# Shaping a minibinder against Sm D2

An arginine set in a short loop, between an exposed stretch of β-sheet and the helices near the N-terminus, marks this site on Sm D2. The target was the Fagaceae form of this small nuclear ribonucleoprotein, and the binder was a 70-residue protein with three helices. All structures here were computed, and every effect came from comparing predicted interfaces, with nothing measured.

Target sequence: MEEDVVKNEEEEFNTGPLSVLMMSVKNNTQVLINCRNNKKLLGRVRAFDRHCNMVLENVREMWTEVPKTGKGKKKAHPVNKDRFISKMFLRGDSVIIVLRNPK

Starting binder: SSPEDMEEIQKLEEEDGKLVALLEKKYPELLLKMDQELVEVMEEYGIPEAEIKMQKKEIKKLKKAIKAAQ

Predicted structure:
Amino acid sequence: MEEDVVKNEEEEFNTGPLSVLMMSVKNNTQVLINCRNNKKLLGRVRAFDRHCNMVLENVREMWTEVPKTGKGKKKAHPVNKDRFISKMFLRGDSVIIVLRNPK
Amino acid sequence: SSPEDMEEIQKLEEEDGKLVALLEKKYPELLLKMDQELVEVMEEYGIPEAEIKMQKKEIKKLKKAIKAAQ
Repeated sequence: MEEDVVKNEEEEFNTGPLSVLMMSVKNNTQVLINCRNNKKLLGRVRAFDRHCNMVLENVREMWTEVPKTGKGKKKAHPVNKDRFISKMFLRGDSVIIVLRNPK
Repeated sequence: SSPEDMEEIQKLEEEDGKLVALLEKKYPELLLKMDQELVEVMEEYGIPEAEIKMQKKEIKKLKKAIKAAQ
């Protein structure tokens, strides 16, 4: 009987992005993705491949901008921006890191 | 008694590189299924055809590799 596979202490440290993506699809949970274009995406993974190409849904895209002369006359302080994207495709080569959303 | 087949690849404690290498060697059909599902979702969600074509080329390559390994 090998029912005693102590694999339950799963709180293990799944550090790779593919593991995080798999758990998102399986558990229907959000992930936070840092992208190379300085945007962060918070959303749920609908499907993905081994290269981290993925379709996301219910995405909150977040980034920071420095306003231009149309608003500030000189260098202004950064402003946080976001927008909602219901469905999007993300290329895996744009991904820096994938994290489970702590909340 | 035999949920240990595909679920055993649940040894996801390793880095992605080890996982990908394992899947490529022992479970290439699973990778194909994942690629196909991604394309199906891309089509369902209206993703631009250029991206879909790129993914379909990868599927074609993987199918050829699986067949050649038989």

Each design was made by mutating the best binder so far, the current lead, and was compared with it.

## Helix 2 and the target's sheet

The first design combined D16->I, D35->E and E51->Q, and predicted affinity fell sharply. Binder D16 had hydrogen-bonded to the backbone of target L18, while D35 and E51 had formed salt bridges with target R50 (the loop arginine) and R91. The mutant could not be placed reliably, and no single mutation could be blamed.

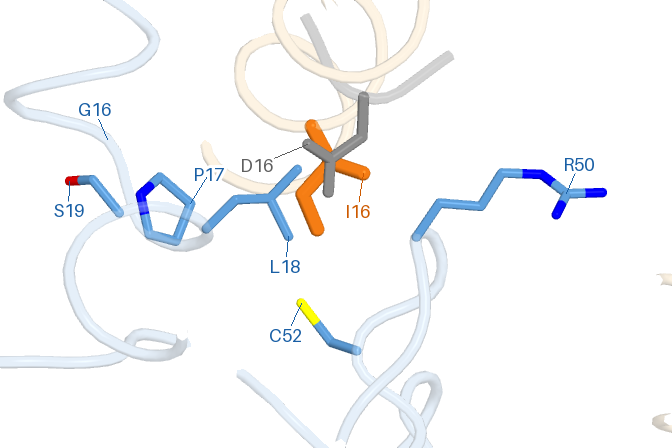
D16->I, with the old side chain in gray, the new one in orange, and target residues including P17, L18 and R50 in blue. These views use one predicted model apiece and draw its polar contacts as dashes; the discussion ignores those that don't recur across predictions.

L38->F was strongly disfavored by the calculation. This leucine, midway along helix 2, had nestled against target A47, F48, D49, N53 and M54. No dependable complex emerged with phenylalanine, suggesting that the rigid ring was too large for the space.

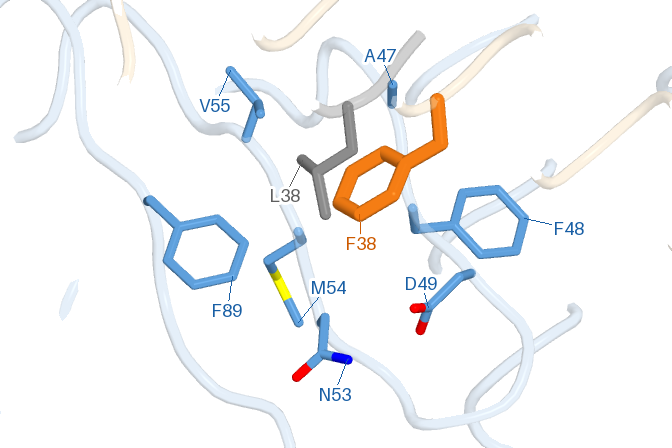
L38->F beside target A47, F48, D49, N53 and M54.

With E37->D, E44->L and I47->T, predicted affinity was lower. Binder position 37 stayed peripheral, but L44 gave up the salt bridge to target R46, and the smaller, polar T47 only grazed target F89. Binder D35 also lost its pairing with target R50. Any of these losses could have contributed.

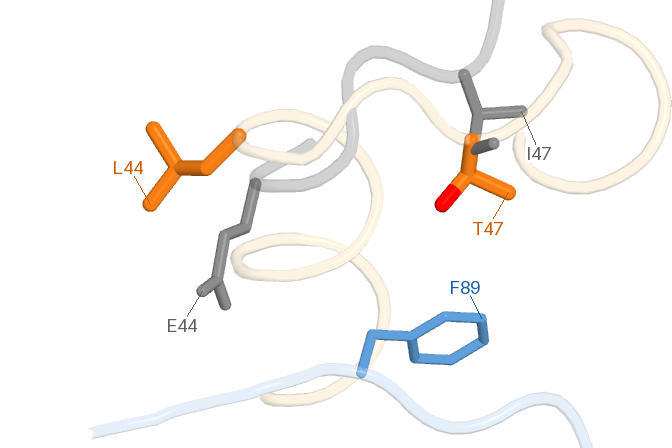
I47->T and E44->L with target F89, the old binder overlaid on the new pose.

Predicted affinity also fell with M34->F. The binder's methionine had lain against target F48 and D49, whereas the ring touched F48 and M22, and the bridge from binder D35 to target R50 disappeared. A flexible side chain may have fitted better here.

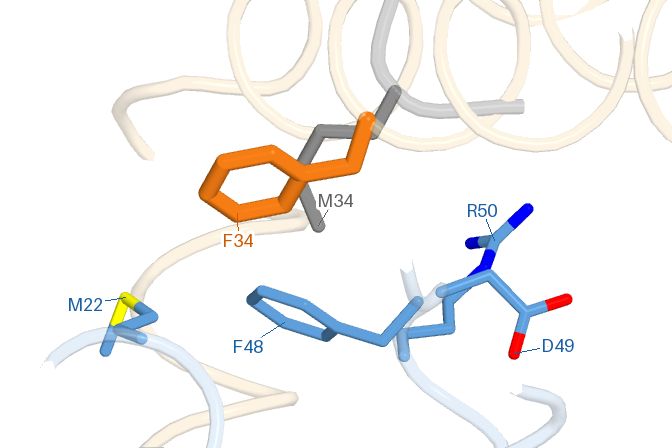
M34->F among target M22, F48, D49 and R50.

The calculation disfavored I47->V, in the loop after helix 2. Valine still touched target F89, although binder Q55 lost its hydrogen bond to target N53. Having one carbon fewer, valine perhaps covered the ring less fully.

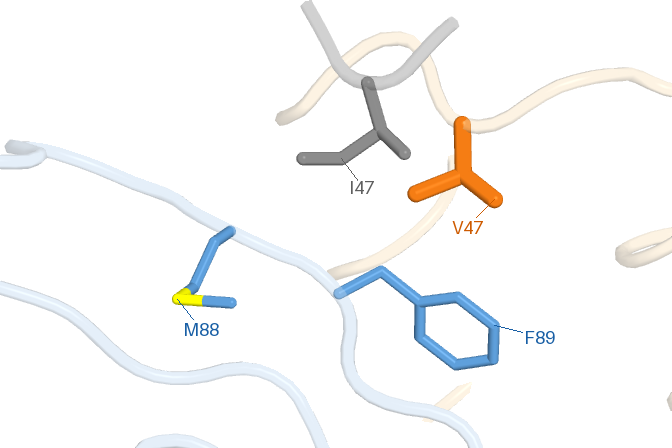
I47->V next to target M88 and F89.

## The target's N-terminal helix and the polar rim

L22->K raised predicted affinity. The leucine, in helix 1, had made no lasting contact, but lysine formed a salt bridge with target E12. The binder shifted, so that its K26 also paired with E12 and its L30 met target F13, while its D16 let go of target L18. Positive charge probably suited this acidic stretch. This design became the current lead.

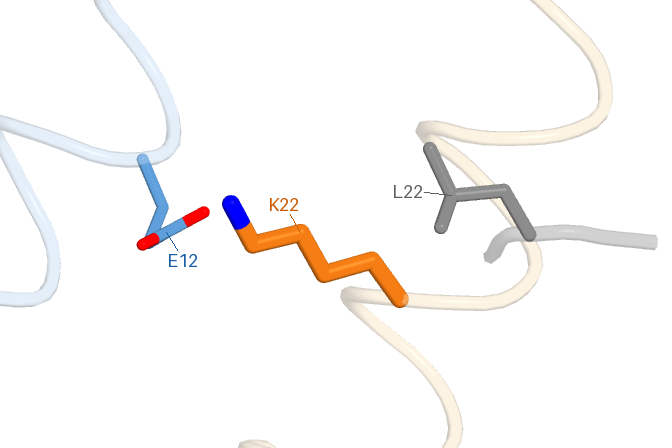
L22->K with target E12, the old binder overlaid on the new pose.

Y45->H, E51->R and L62->M together gave much lower predicted affinity. Binder H45 kept the hydrogen bond to target E57 but lost the tyrosine's contacts with target R46. Binder R51 put a positive charge beside target R91, a likely repulsion, while M62 remained marginal.

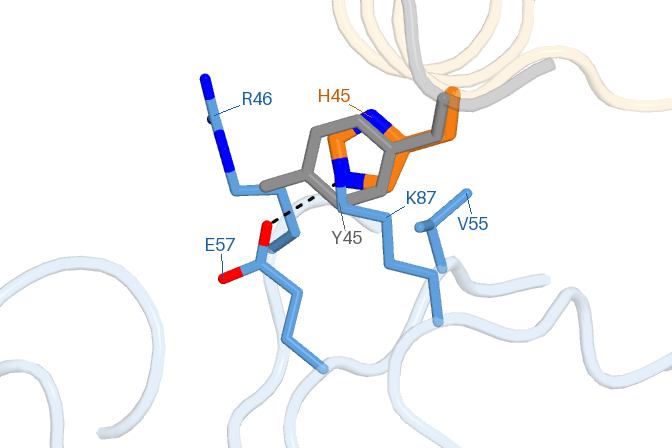
Y45->H among target R46, V55, E57 and K87.

For L30->W, E44->Y and L62->D, predicted affinity dropped. Binder W30 added target M22 to its contacts with E9 and F13, and D62 gained a salt bridge to target R50. Binder Y44, however, could not pair with target R46, a loss that may have outweighed the gains.

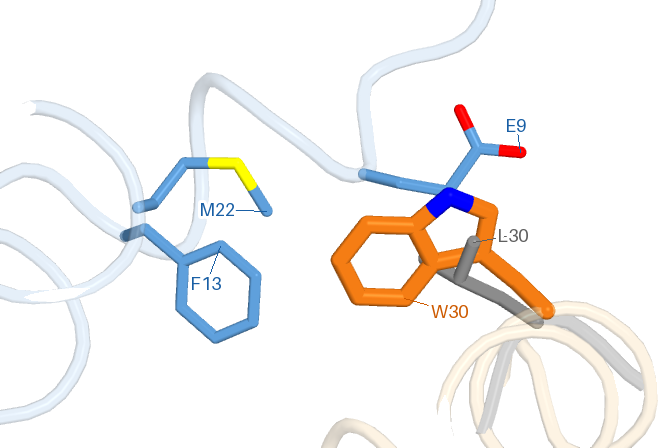
L30->W with target E9, F13 and M22.

The design carrying Y27->D, E44->K and E51->Q was disfavored by the calculation. Binder Y27 had rested on target E9 and E12, and aspartate withdrew from these acids. Binder K44 faced target R46 with a like charge, while Q51 still touched target F89. The first two changes were plausible causes, but neither was isolated.

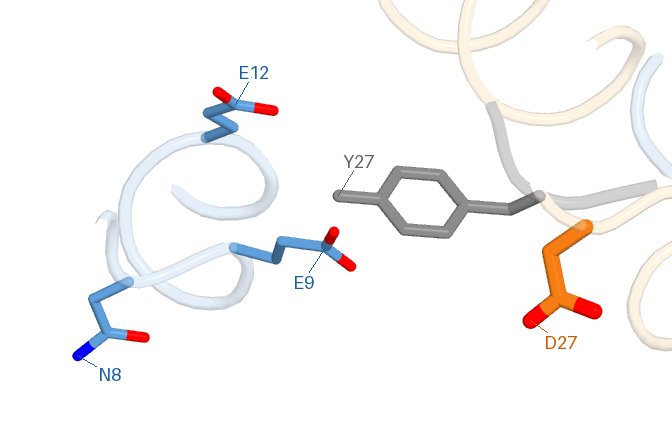
Y27->D near target N8, E9 and E12.

D16->N left predicted affinity essentially unchanged, and the lead was kept. The binder's aspartate had no steady partner in this pose, and asparagine merely brushed target P17 and L18, so the charge seemed to matter little.

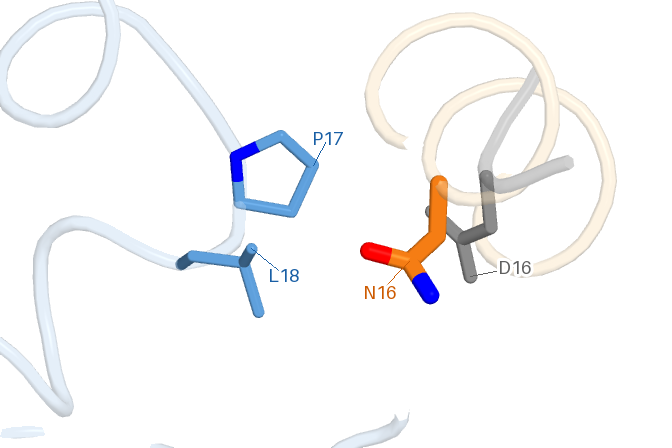
D16->N beside target P17 and L18.

Predicted affinity fell with E44->D. Aspartate kept the charge but, being a methylene shorter, apparently could not reach target R46. The binder also shifted, losing the contacts from its K26 and L30 to target E12 and F13. Length appeared to count as well as charge.

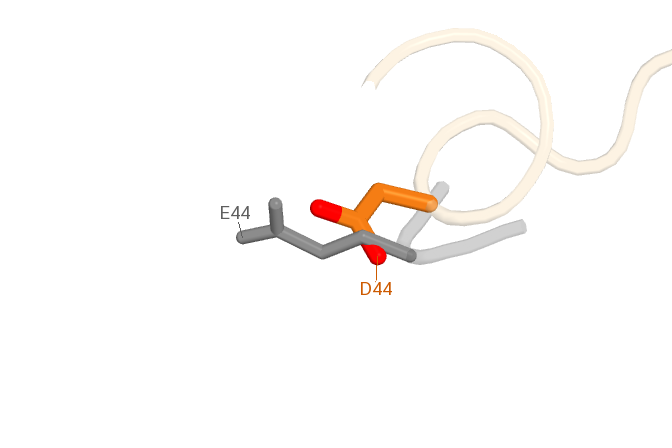
E44->D, the old binder overlaid on the new pose, with no target residue near enough to draw.

## Around the arginine loop

L23->E, L31->I and M34->K lowered predicted affinity steeply. Binder L23 had packed against target E12 and F13, L31 against target R50, and M34 against target F13 and F48. No trustworthy placement was found for the mutant. Putting charges against aromatic surfaces was a likely cause, though the branched isoleucine could also have contributed.

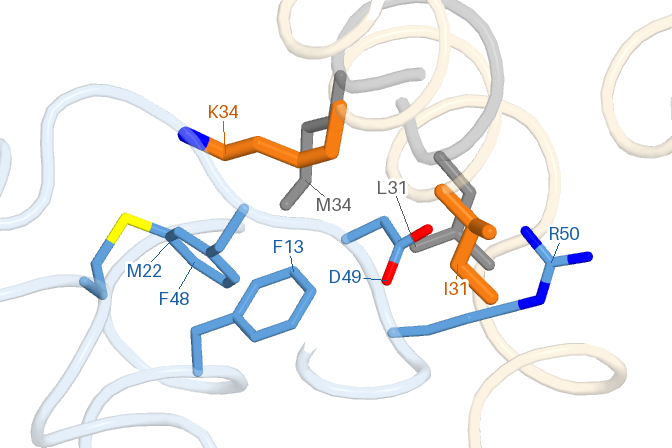
M34->K and L31->I near target F13, F48 and R50.

The calculation was indifferent to L23->Y, E37->K and Y45->F, so the lead stayed. Binder Y23 added a hydrogen bond to the backbone of target F13, and K37 remained peripheral. Binder F45 lost the hydroxyl's hydrogen bonds but still lay against target R46, V55 and K87. The ring may therefore have mattered more than the hydroxyl, unless the other mutations compensated.

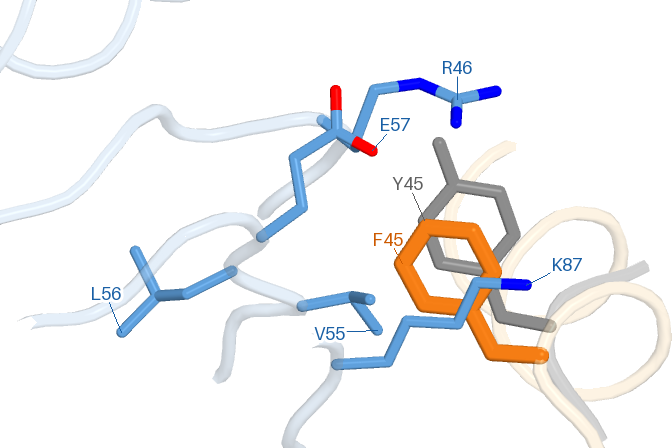
Y45->F among target R46, V55, E57 and K87.

With L12->V, D16->N and Q55->V, predicted affinity rose. Binder V12 and N16 made little or no contact, and binder V55 gave up glutamine's hydrogen bonds to target D49 and N53. Nearby in helix 3, however, binder M54 settled on target F89, and E58 engaged target R50 and H51. Better seating of that helix may explain the gain, though no mutation could be credited alone. All three passed into the new lead.

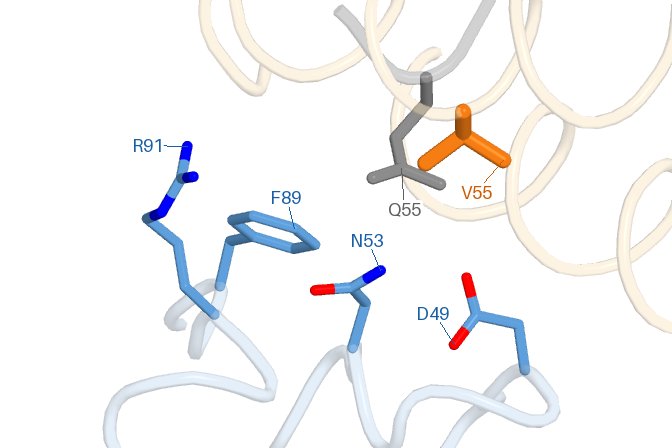
Q55->V with target D49, N53, F89 and R91.

## Helix 1 and the face of the sheet

D5->Y, near the binder's N-terminus, brought a large fall in predicted affinity. The aspartate had had no stable contact. Tyrosine hydrogen-bonded to target R36, but the pose moved, breaking binder E13's salt bridge to that arginine and binder E24's packing on target R50. The new bond seemed to come at the cost of the wider fit.

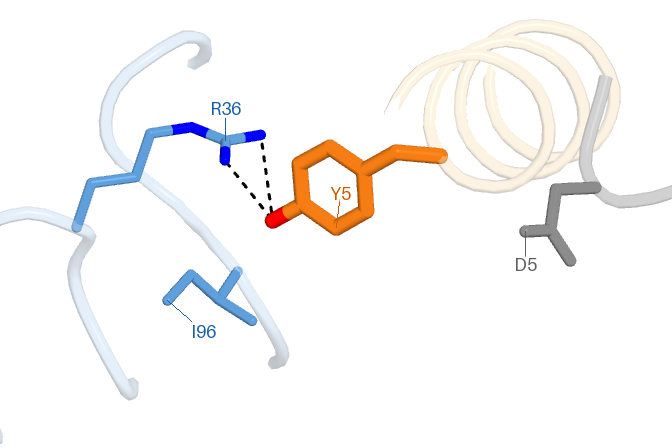
D5->Y with target R36 and I96, the old binder overlaid on the new pose.

Predicted affinity was far lower with Y45->R. The binder's tyrosine had covered target R46, V55 and K87 and hydrogen-bonded to R46 and E57. Arginine only skimmed target K87 and F89, and the binder shifted. A cation was probably a poor replacement for a ring between two basic residues.

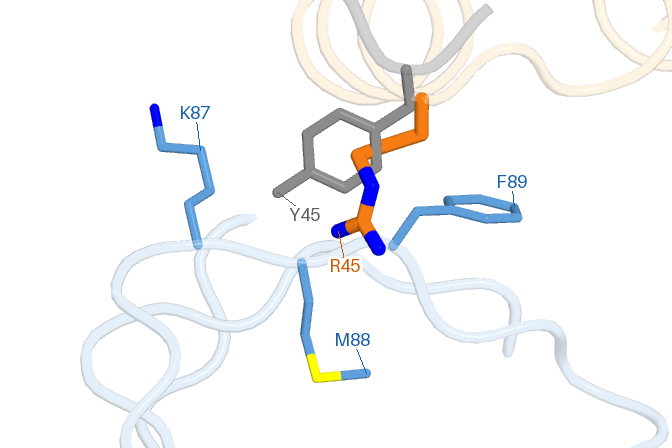
Y45->R near target K87, M88 and F89, the old binder overlaid on the new pose.

The calculation heavily disfavored V20->I, L38->Y and E51->L, and gave no reliable complex. Binder V20 had touched target R50, and E51 had contacted target F89 and R91. An aromatic ring at binder position 38 was the main suspect, since phenylalanine alone had had a similar effect.

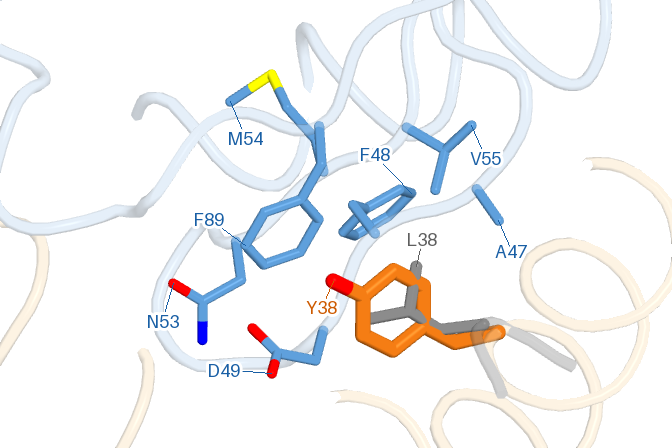
L38->Y against target A47, F48, D49, N53 and M54.

E13->W was favored by the calculation. The glutamate, in helix 1, had formed a salt bridge with target R36. Tryptophan instead packed against target P17, C52 and V95 and hydrogen-bonded to the backbone of I96, a combination suited to a broad ring bearing an NH group. As the pose shifted, binder N16 bonded to the backbone of target L18, while the bridges from binder K26 and E58 were lost. Burying the nonpolar patch presumably more than repaid them, and this design became the current lead.

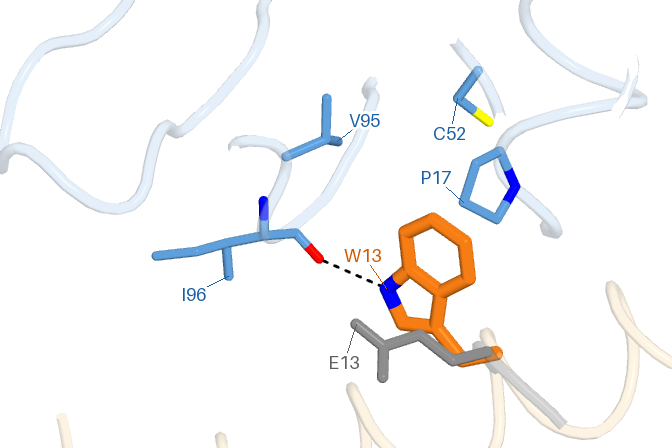
E13->W with target P17, C52, V95 and I96, the old binder overlaid on the new pose.

L30->F made no appreciable difference to predicted affinity and was not kept. The binder's leucine had no steady contact in this pose, whereas phenylalanine reached target E9, E10 and F13. Contacts from binder L19 to target S19 and binder M34 to target D49 vanished, perhaps cancelling the gain.

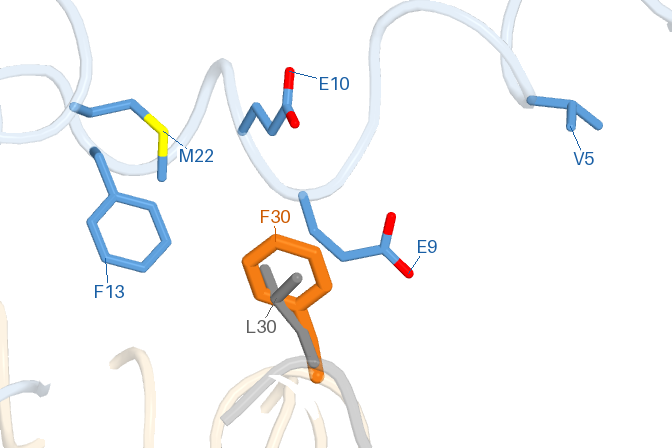
L30->F near target E9, E10 and F13.

## The interface as a whole

The best design overall carried L12->V, E13->W, D16->N, L22->K and Q55->V. Its interface was modelled with confidence, and its predicted affinity was far higher than that of the starting binder.

Final binder: SSPEDMEEIQKVWEENGKLVAKLEKKYPELLLKMDQELVEVMEEYGIPEAEIKMVKKEIKKLKKAIKAAQ

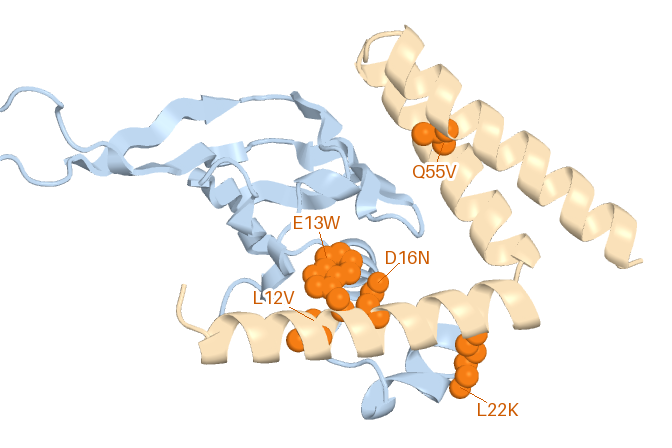
The final complex, with the target in pale blue, the binder in pale orange and the mutated side chains as orange spheres.

The predictions favored a closely fitted nonpolar core on the target's sheet: leucine at binder position 38, flexible methionine at 34, a six-membered aromatic ring at 45, and isoleucine at 47 against target F89. They also favored tryptophan at binder position 13, covering target P17, C52 and V95. Around this core, binder E24 and D35 paired with target R50, and position 44 did best with glutamate, long enough to reach target R46. Lysine at binder position 22 helped when introduced, although its bridge to target E12 was absent from the final pose.

The predictions argued against aromatic rings at binder positions 5, 34 and 38, shorter side chains at 44 and 47, and positive charges facing target R46, K87 or R91. Added contacts were not enough when they displaced existing ones.